# Designing a nanobody against a bacterial acylphosphatase

Our target is a bacterial acylphosphatase: MTERQRRYFLVAGRVQGVGFRYFTRATACELGLGGFVRNRPDGLVEIEVEGEVVAMGEFEKAVRKGPPGARVETFTTEPRPLAASSPREFTIAV

Our starting nanobody, numbered sequentially along its chain: QVQLVESGGGLVQPGGSLRLSCAASGFTSGIIIMGWYRQAPGKQRELVARFFSNGSTNYADSVKGRFTISGDNAKNTVYLQMNSLKPEDTAVYYCNADKGGGLDPGDYGKYWGQGTQVTVSS

Backbone model:
């Protein structure tokens, strides 16, 4: 039985303009996860991601480190209800 | 109905202190940040301090060491203790509550108070 979860992440630090969103999408795609990543006007990066719980754990680990050039200073997470339809892709949202 | 109510603004002399409060009501759950922004006349609104739901804080460089944000997650309330106030701290201070985003861009950063005036003048 494959357990699924959905989580929201909010990331602060040197996280915009450093390839963070592309790194996040690449990581999600590698792990078979759906959702989105978005730069916020206030300088934060937000992520909502859904999938198999083991892959979600690996995703969180990778995003906490971030790509080269990023500095993650604050990393906050919240559980979210599963989407009505499992997302098939991970996008960079505007 | 969602409401944010600020209080504690006023007129103080340089070097003085004020404590701002902001109570959020009408939220059932999901506030991930509460914080304070300020806007001086003719300037853009700027971040002062954030209180994250996990207890972390961050501050604008201009207020570090002088201002302290604290919060009570159970009451959806944050406080801003402002010490060693300077004339350049004069602004309208706005409370912000943030539930984070979904795919709808309008879901984040949406809840603001009406603001409370802080004036630092000799």
């Amino acid at each position: 039985m494959t357990e699924r979860q959905r989580r929201y992440f909010l990331v602060a630090g040197r996280v915009q303009g450093v390839g963070f969103r592309y790194f996040t999408r690449a990581t999600a795609c590698e792990l078979g996860l759906g959702g989105f990543v978005r730069n916020r006007p206030d300088g934060l990066v937000e992520i909502e991601v859904e999938g198999e719980v083991v892959a979600m754990g690996e995703f969180e680990k990778a995003v906490r480190k971030g790509p080269p050039g990023a500095r993650v200073e604050t990393f906050t997470t919240e559980p979210r209800p599963l989407a009505a339809s499992s997302p098939r892709e991970f996008t960079i949202a505007v | 109905q969602v409401q944010l109510v600020e209080s504690g603004g006023g007129l103080v002399q340089p070097g003085g202190s004020l404590r701002l409060s902001c109570a959020a009501s009408g939220f059932t759950s999901g506030i991930i940040i509460m914080g304070w922004y300020r806007q001086a006349p003719g300037k853009q609104r700027e971040l002062v301090a954030r209180f994250f739901s996990n207890g972390s804080t961050n501050y604008a460089d201009s207020v570090k060491g002088r201002f302290t944000i604290s919060g009570d997650n159970a009451k959806n309330t944050v406080y801003l203790q402002m010490n060693s106030l300077k004339p350049e701290d004069t602004a309208v201070y706005y409370c912000n509550a943030d539930k984070g985003g979904g795919l709808d861009p309008g879901d984040y950063g949406k809840y603001w108070g009406q603001g409370t005036q802080v004036t630092v003048s000799s």

Every structure and binding effect here is computed rather than measured, and could be mistaken.

## 1. G100M

We begin in the binder's CDR3 with G100M, a predicted loss against the starting design, our reference. Glycine only grazes target Y8, R40, E46 and R80, and with methionine the complex cannot be modelled reliably. The loop may need glycine's small size or flexibility.

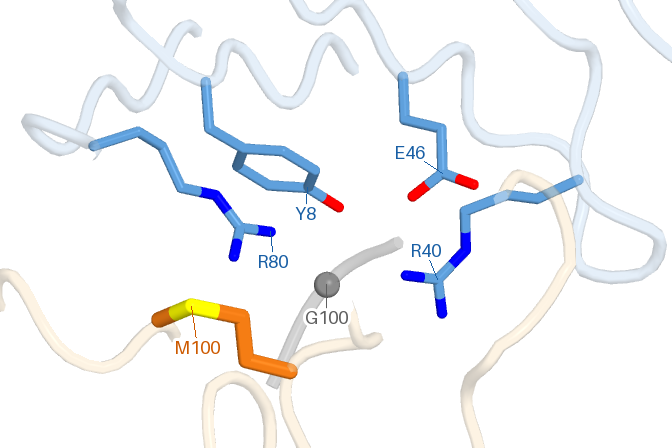
G100M, with the old side chain in gray, the new in orange, and target Y8, R40, E46 and R80 in blue. Only one of the repeated predictions is pictured each time, with dashes for its possible hydrogen bonds; only those that persist from model to model count as bonds in the text.

## 2. I32L and Y108A

Pairing I32L in CDR1 with Y108A in CDR3 leaves predicted binding about level. Leucine still meets target Y8 and L10, but not T76 or E78. Alanine gives up the tyrosine's contacts with target R38, R40, P41 and E46. Those may matter little in this pose, or the changes may offset each other. The reference stays.

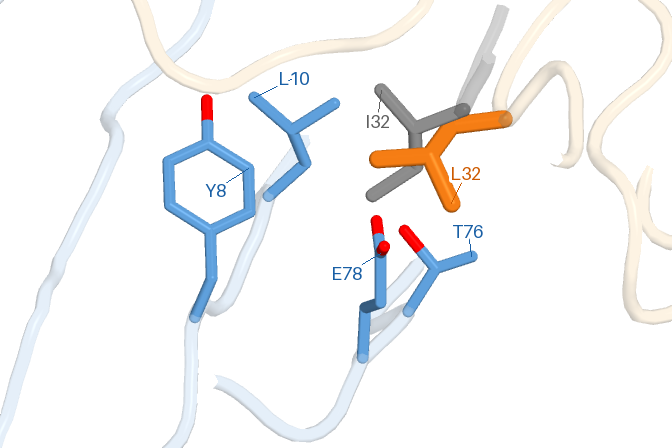
I32L beside target Y8, L10, T76 and E78.

## 3. I32L and P105E

Combining I32L with P105E in CDR3 gives a better predicted binder. Leucine keeps isoleucine's partners, while glutamate, replacing a proline that brushed target R38 and V94, finds no lasting contact. In CDR2, binder S53 and N54 gain hydrogen bonds to target T76 and T74, and binder F52 reaches target A12. Binder G101 loses its backbone bond to target E46. A subtle repositioning may be responsible, but we cannot credit either change alone. Both enter the reference.

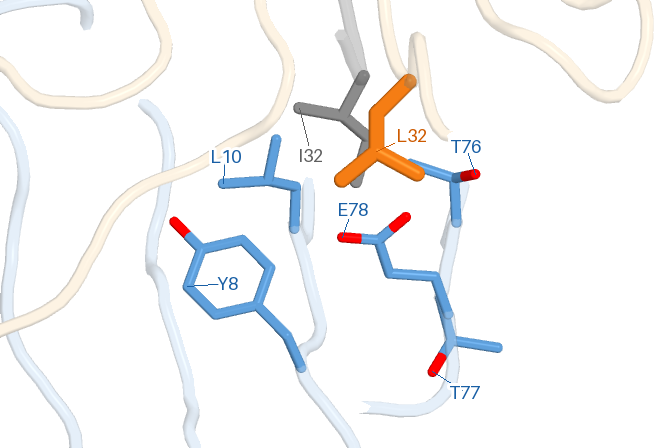
I32L with target Y8, L10, T76, T77 and E78.

## 4. L103D and K110F

Two CDR3 changes, L103D and K110F, are computed to be strongly unfavorable. Leucine lay against target F36, R38 and A93, and lysine formed a salt bridge with target D42 near the like-charged R40. The variant has no dependable placement. Putting a charge on a largely nonpolar patch could be costly, though this step cannot separate the two changes.

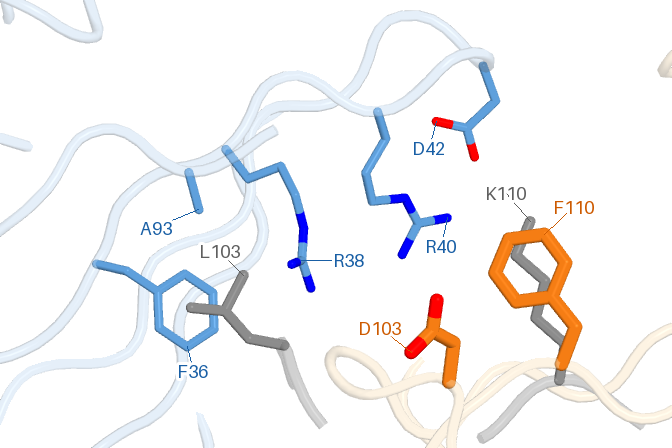
L103D and K110F near target F36, R38, R40, D42 and A93.

## 5. D98E and G101I

Next in CDR3 come D98E and G101I, a large predicted loss. Aspartate formed a salt bridge with target R40, and glycine's backbone hydrogen-bonded to target Y8 and R80. Now the binding mode is uncertain. A longer acid might misalign the bridge, or a branched side chain might crowd the loop.

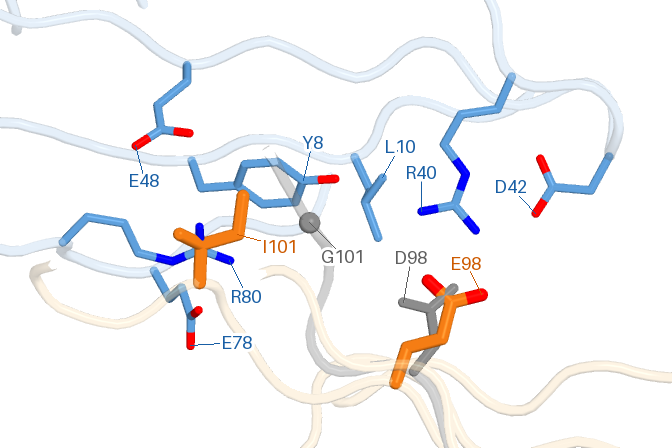
D98E and G101I laid onto the earlier pose, near target Y8, R40, D42 and R80.

## 6. F52L and S56Q

In CDR2, F52L with S56Q makes a much poorer predicted binder, with no credible docked structure. Phenylalanine covered target A12 and T74, and serine hydrogen-bonded to that same threonine. This strand surface may prefer a flat ring and a short polar neighbor.

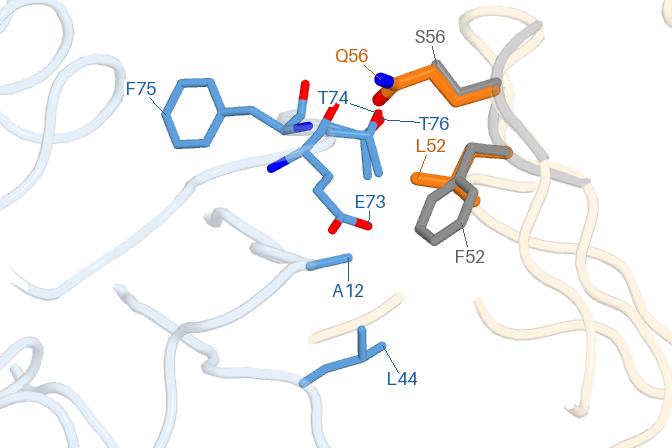
F52L and S56Q laid onto the earlier pose, near target A12, T74 and T76.

## 7. N54D

Also in CDR2, N54D is computed to be roughly neutral. Asparagine's hydrogen bond to target T74 gives way to one with the backbone of target F75, plus contact with T76. Binder S53 loses its bond to target T76, and binder L32 slips off target T76 and E78. The exchanges seem to balance, and we keep asparagine.

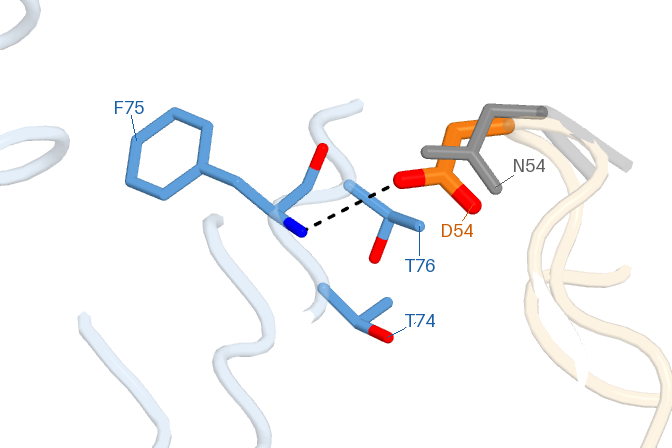
N54D beside target T74, F75 and T76.

## 8. R50K and G100K

R50K in CDR2 with G100K in CDR3 is a heavy predicted loss, and the complex no longer settles convincingly. Arginine engaged target D42 through both a salt bridge and a backbone hydrogen bond, while resting on target L44. Lysine keeps the charge but lacks arginine's broad bonding group. Still, replacing binder G100 already hurt in step 1, so we cannot assign the blame.

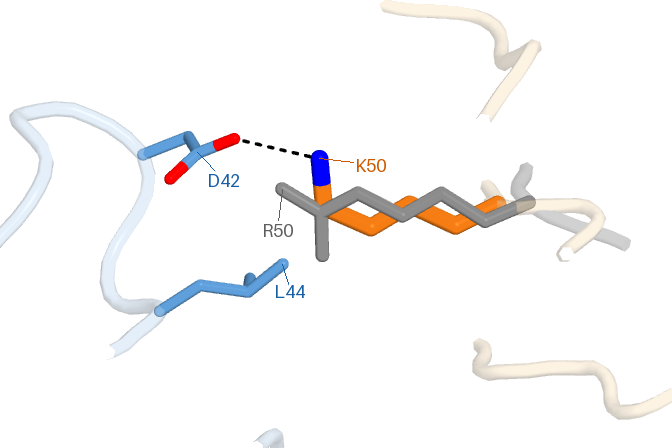
R50K with target D42 and L44.

## 9. G101I and L103K

Together, G101I and L103K are computed to be unfavorable. Isoleucine loses glycine's backbone bonds to target Y8 and R80. Lysine retains leucine's contacts and adds a hydrogen bond to target R38 through the backbone. That points tentatively to position 101 as the problem. The reference is still the design from step 3.

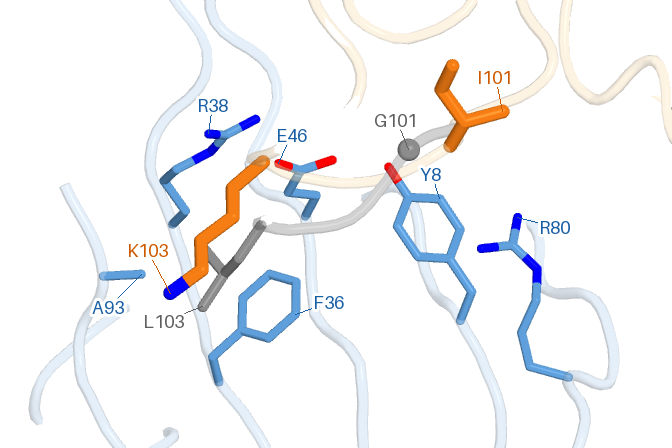
G101I and L103K among target Y8, F36, R38, R80 and A93.

## 10. L103W

L103W alone brings a predicted gain. Tryptophan keeps target F36, leaves R38 and A93, and spreads across target R6, G35, E48, V49, E50, A83 and P87, with a backbone hydrogen bond to E48. Its broad ring plausibly covers surface that leucine could not.

The neighbors shift too. Binder D104 forms a salt bridge with target R6, and binder Y108 hydrogen-bonds to that arginine and leans on target R80. Although CDR2 loses its bonds to target T74, this becomes the reference.

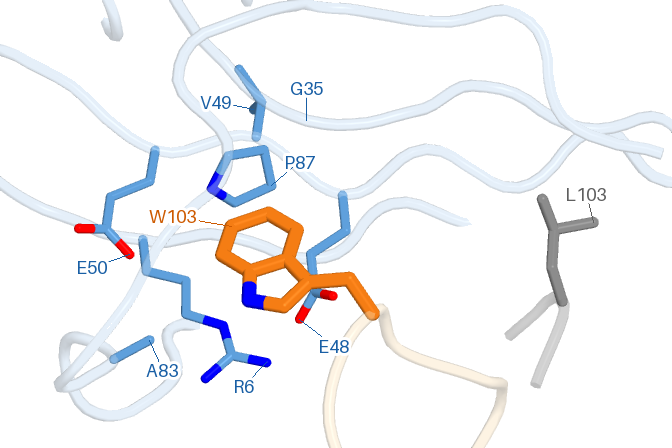
L103W, with the old binder laid onto the new pose, among target R6, G35, E48, V49, E50, A83 and P87.

## 11. E105D

Shortening a CDR3 acid with E105D makes little predicted difference. Neither side chain holds on to the target, which probably explains the tolerance. Binder Y108 picks up a hydrogen bond to target R80, but glutamate stays.

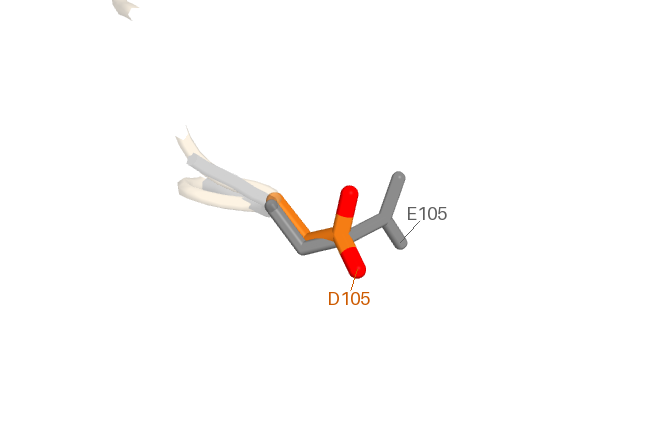
E105D, with no target residue near enough to draw.

## 12. L32Y and G100N

With L32Y and G100N, we get a far poorer predicted binder that cannot be placed with confidence. Leucine sat against target Y8, L10 and E78, where tyrosine may be too bulky. Alternatively, the loop may again be suffering from the removal of glycine 100.

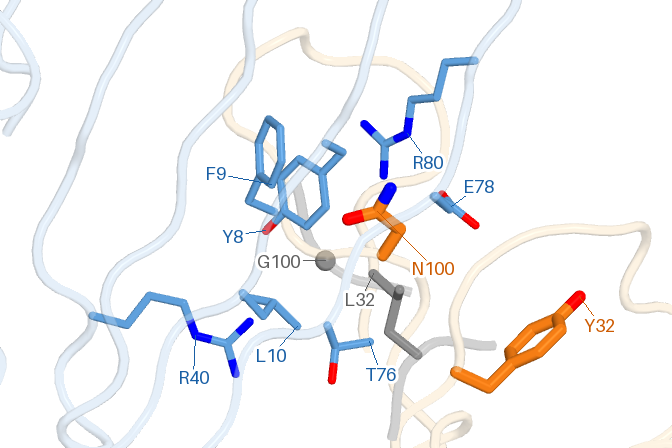
L32Y and G100N laid onto the earlier pose, near target Y8, L10, R40 and E78.

## 13. G101S and K110F

The pair G101S and K110F is computed to be favorable. Serine preserves the backbone bonds to target Y8 and R80 and adds hydrogen bonds to target R38 and E46. A small hydroxyl seems to suit this polar spot better than isoleucine did. Phenylalanine gives up the salt bridge to target D42, but also removes a positive charge near target R40. Binder L32 now reaches target T77. Either change could drive the gain, and both join the reference.

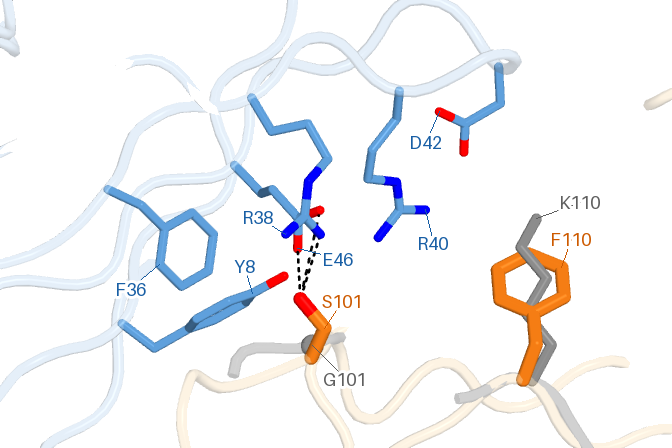
G101S and K110F with target Y8, R38, R40, D42 and E46.

## 14. N54R

Back in CDR2, N54R is a predicted loss. Asparagine, by now hydrogen-bonded to the backbone of target F75, yields to an arginine that loses this bond and approaches target R7. Since aspartate was tolerated, length and charge repulsion are likely culprits. We keep the reference.

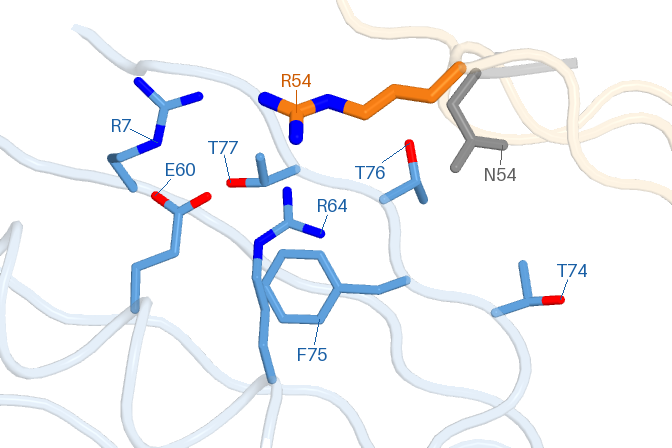
N54R near target R7, T74, F75 and T76.

## 15. W103D

W103D produces a poorer predicted binder. Aspartate keeps none of tryptophan's contacts, perhaps being too small and repelled by target E48 and E50. Binder D104 and Y108 lose their bonds to target R6, and binder K99 its backbone bond to target R80. CDR2 regains bonds to target T74, apparently too little to compensate. Tryptophan stays.

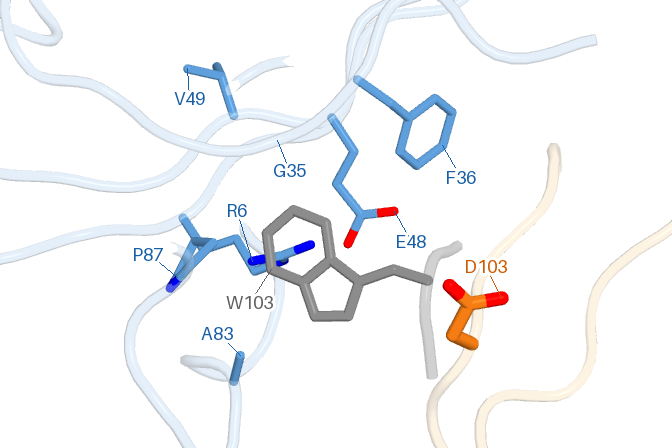
W103D with target R6, F36, E48, A83 and P87.

## 16. L32R and D98E

L32R with D98E is computed to be highly unfavorable, leaving no trustworthy complex. Arginine brings a long, charged side chain where leucine nestled against target Y8, L10, T76, T77 and E78. Glutamate again lengthens the partner of target R40. Both variants carrying D98E fare badly, but it is never tested alone.

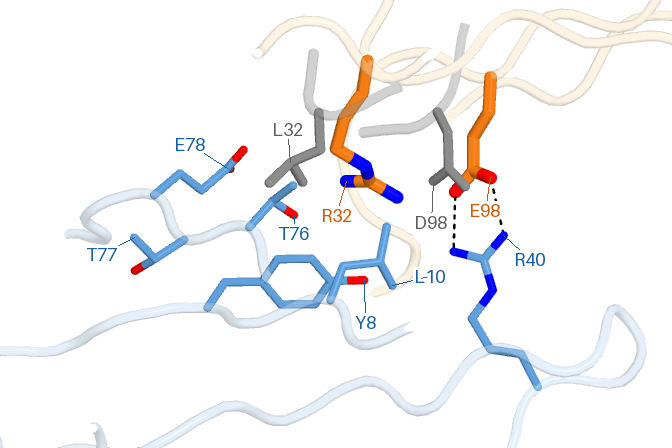
L32R and D98E near target Y8, L10, R40, T76 and E78.

## The resulting design

The best design comes from step 13 and carries I32L, G101S, L103W, P105E and K110F. It is a far better predicted binder than the start, with a confidently modelled interface.

Its sequence is: QVQLVESGGGLVQPGGSLRLSCAASGFTSGILIMGWYRQAPGKQRELVARFFSNGSTNYADSVKGRFTISGDNAKNTVYLQMNSLKPEDTAVYYCNADKGSGWDEGDYGFYWGQGTQVTVSS

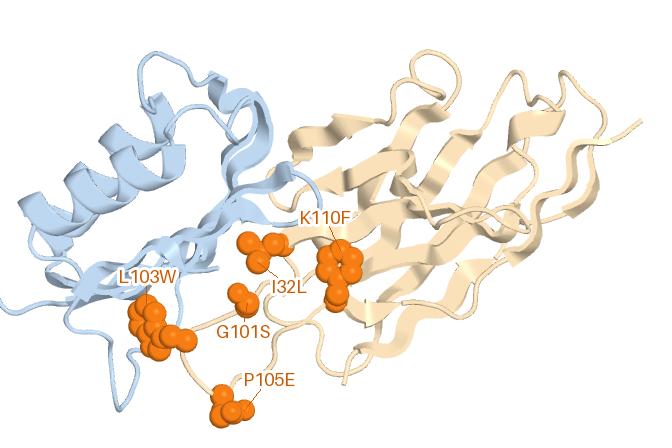
The final complex, with the target in pale blue, the binder in pale orange and the changed side chains as orange spheres.

## What this target wants

The predictions favor a binder that lies along the target's strands with CDR3 anchored by a large aromatic. The clearest evidence is for tryptophan at 103, over target F36, E48 and P87, with binder D104 and Y108 engaging target R6. They also favor glycine at binder position 100 and, less certainly, a small polar residue at 101 to reach target R38 and E46.

Around that anchor, the favored designs keep an aliphatic residue at 32 against target Y8 and L10, and binder F52 with short polar neighbors along target T74 to T76. Binder R50 pairs with target D42, and binder D98 with target R40.

The predictions argue against aspartate at 103, arginine at 54 and replacing glycine 100. From paired changes only, they also caution against isoleucine at 101, tyrosine or arginine at 32, and even conservative swaps at 50 and 98.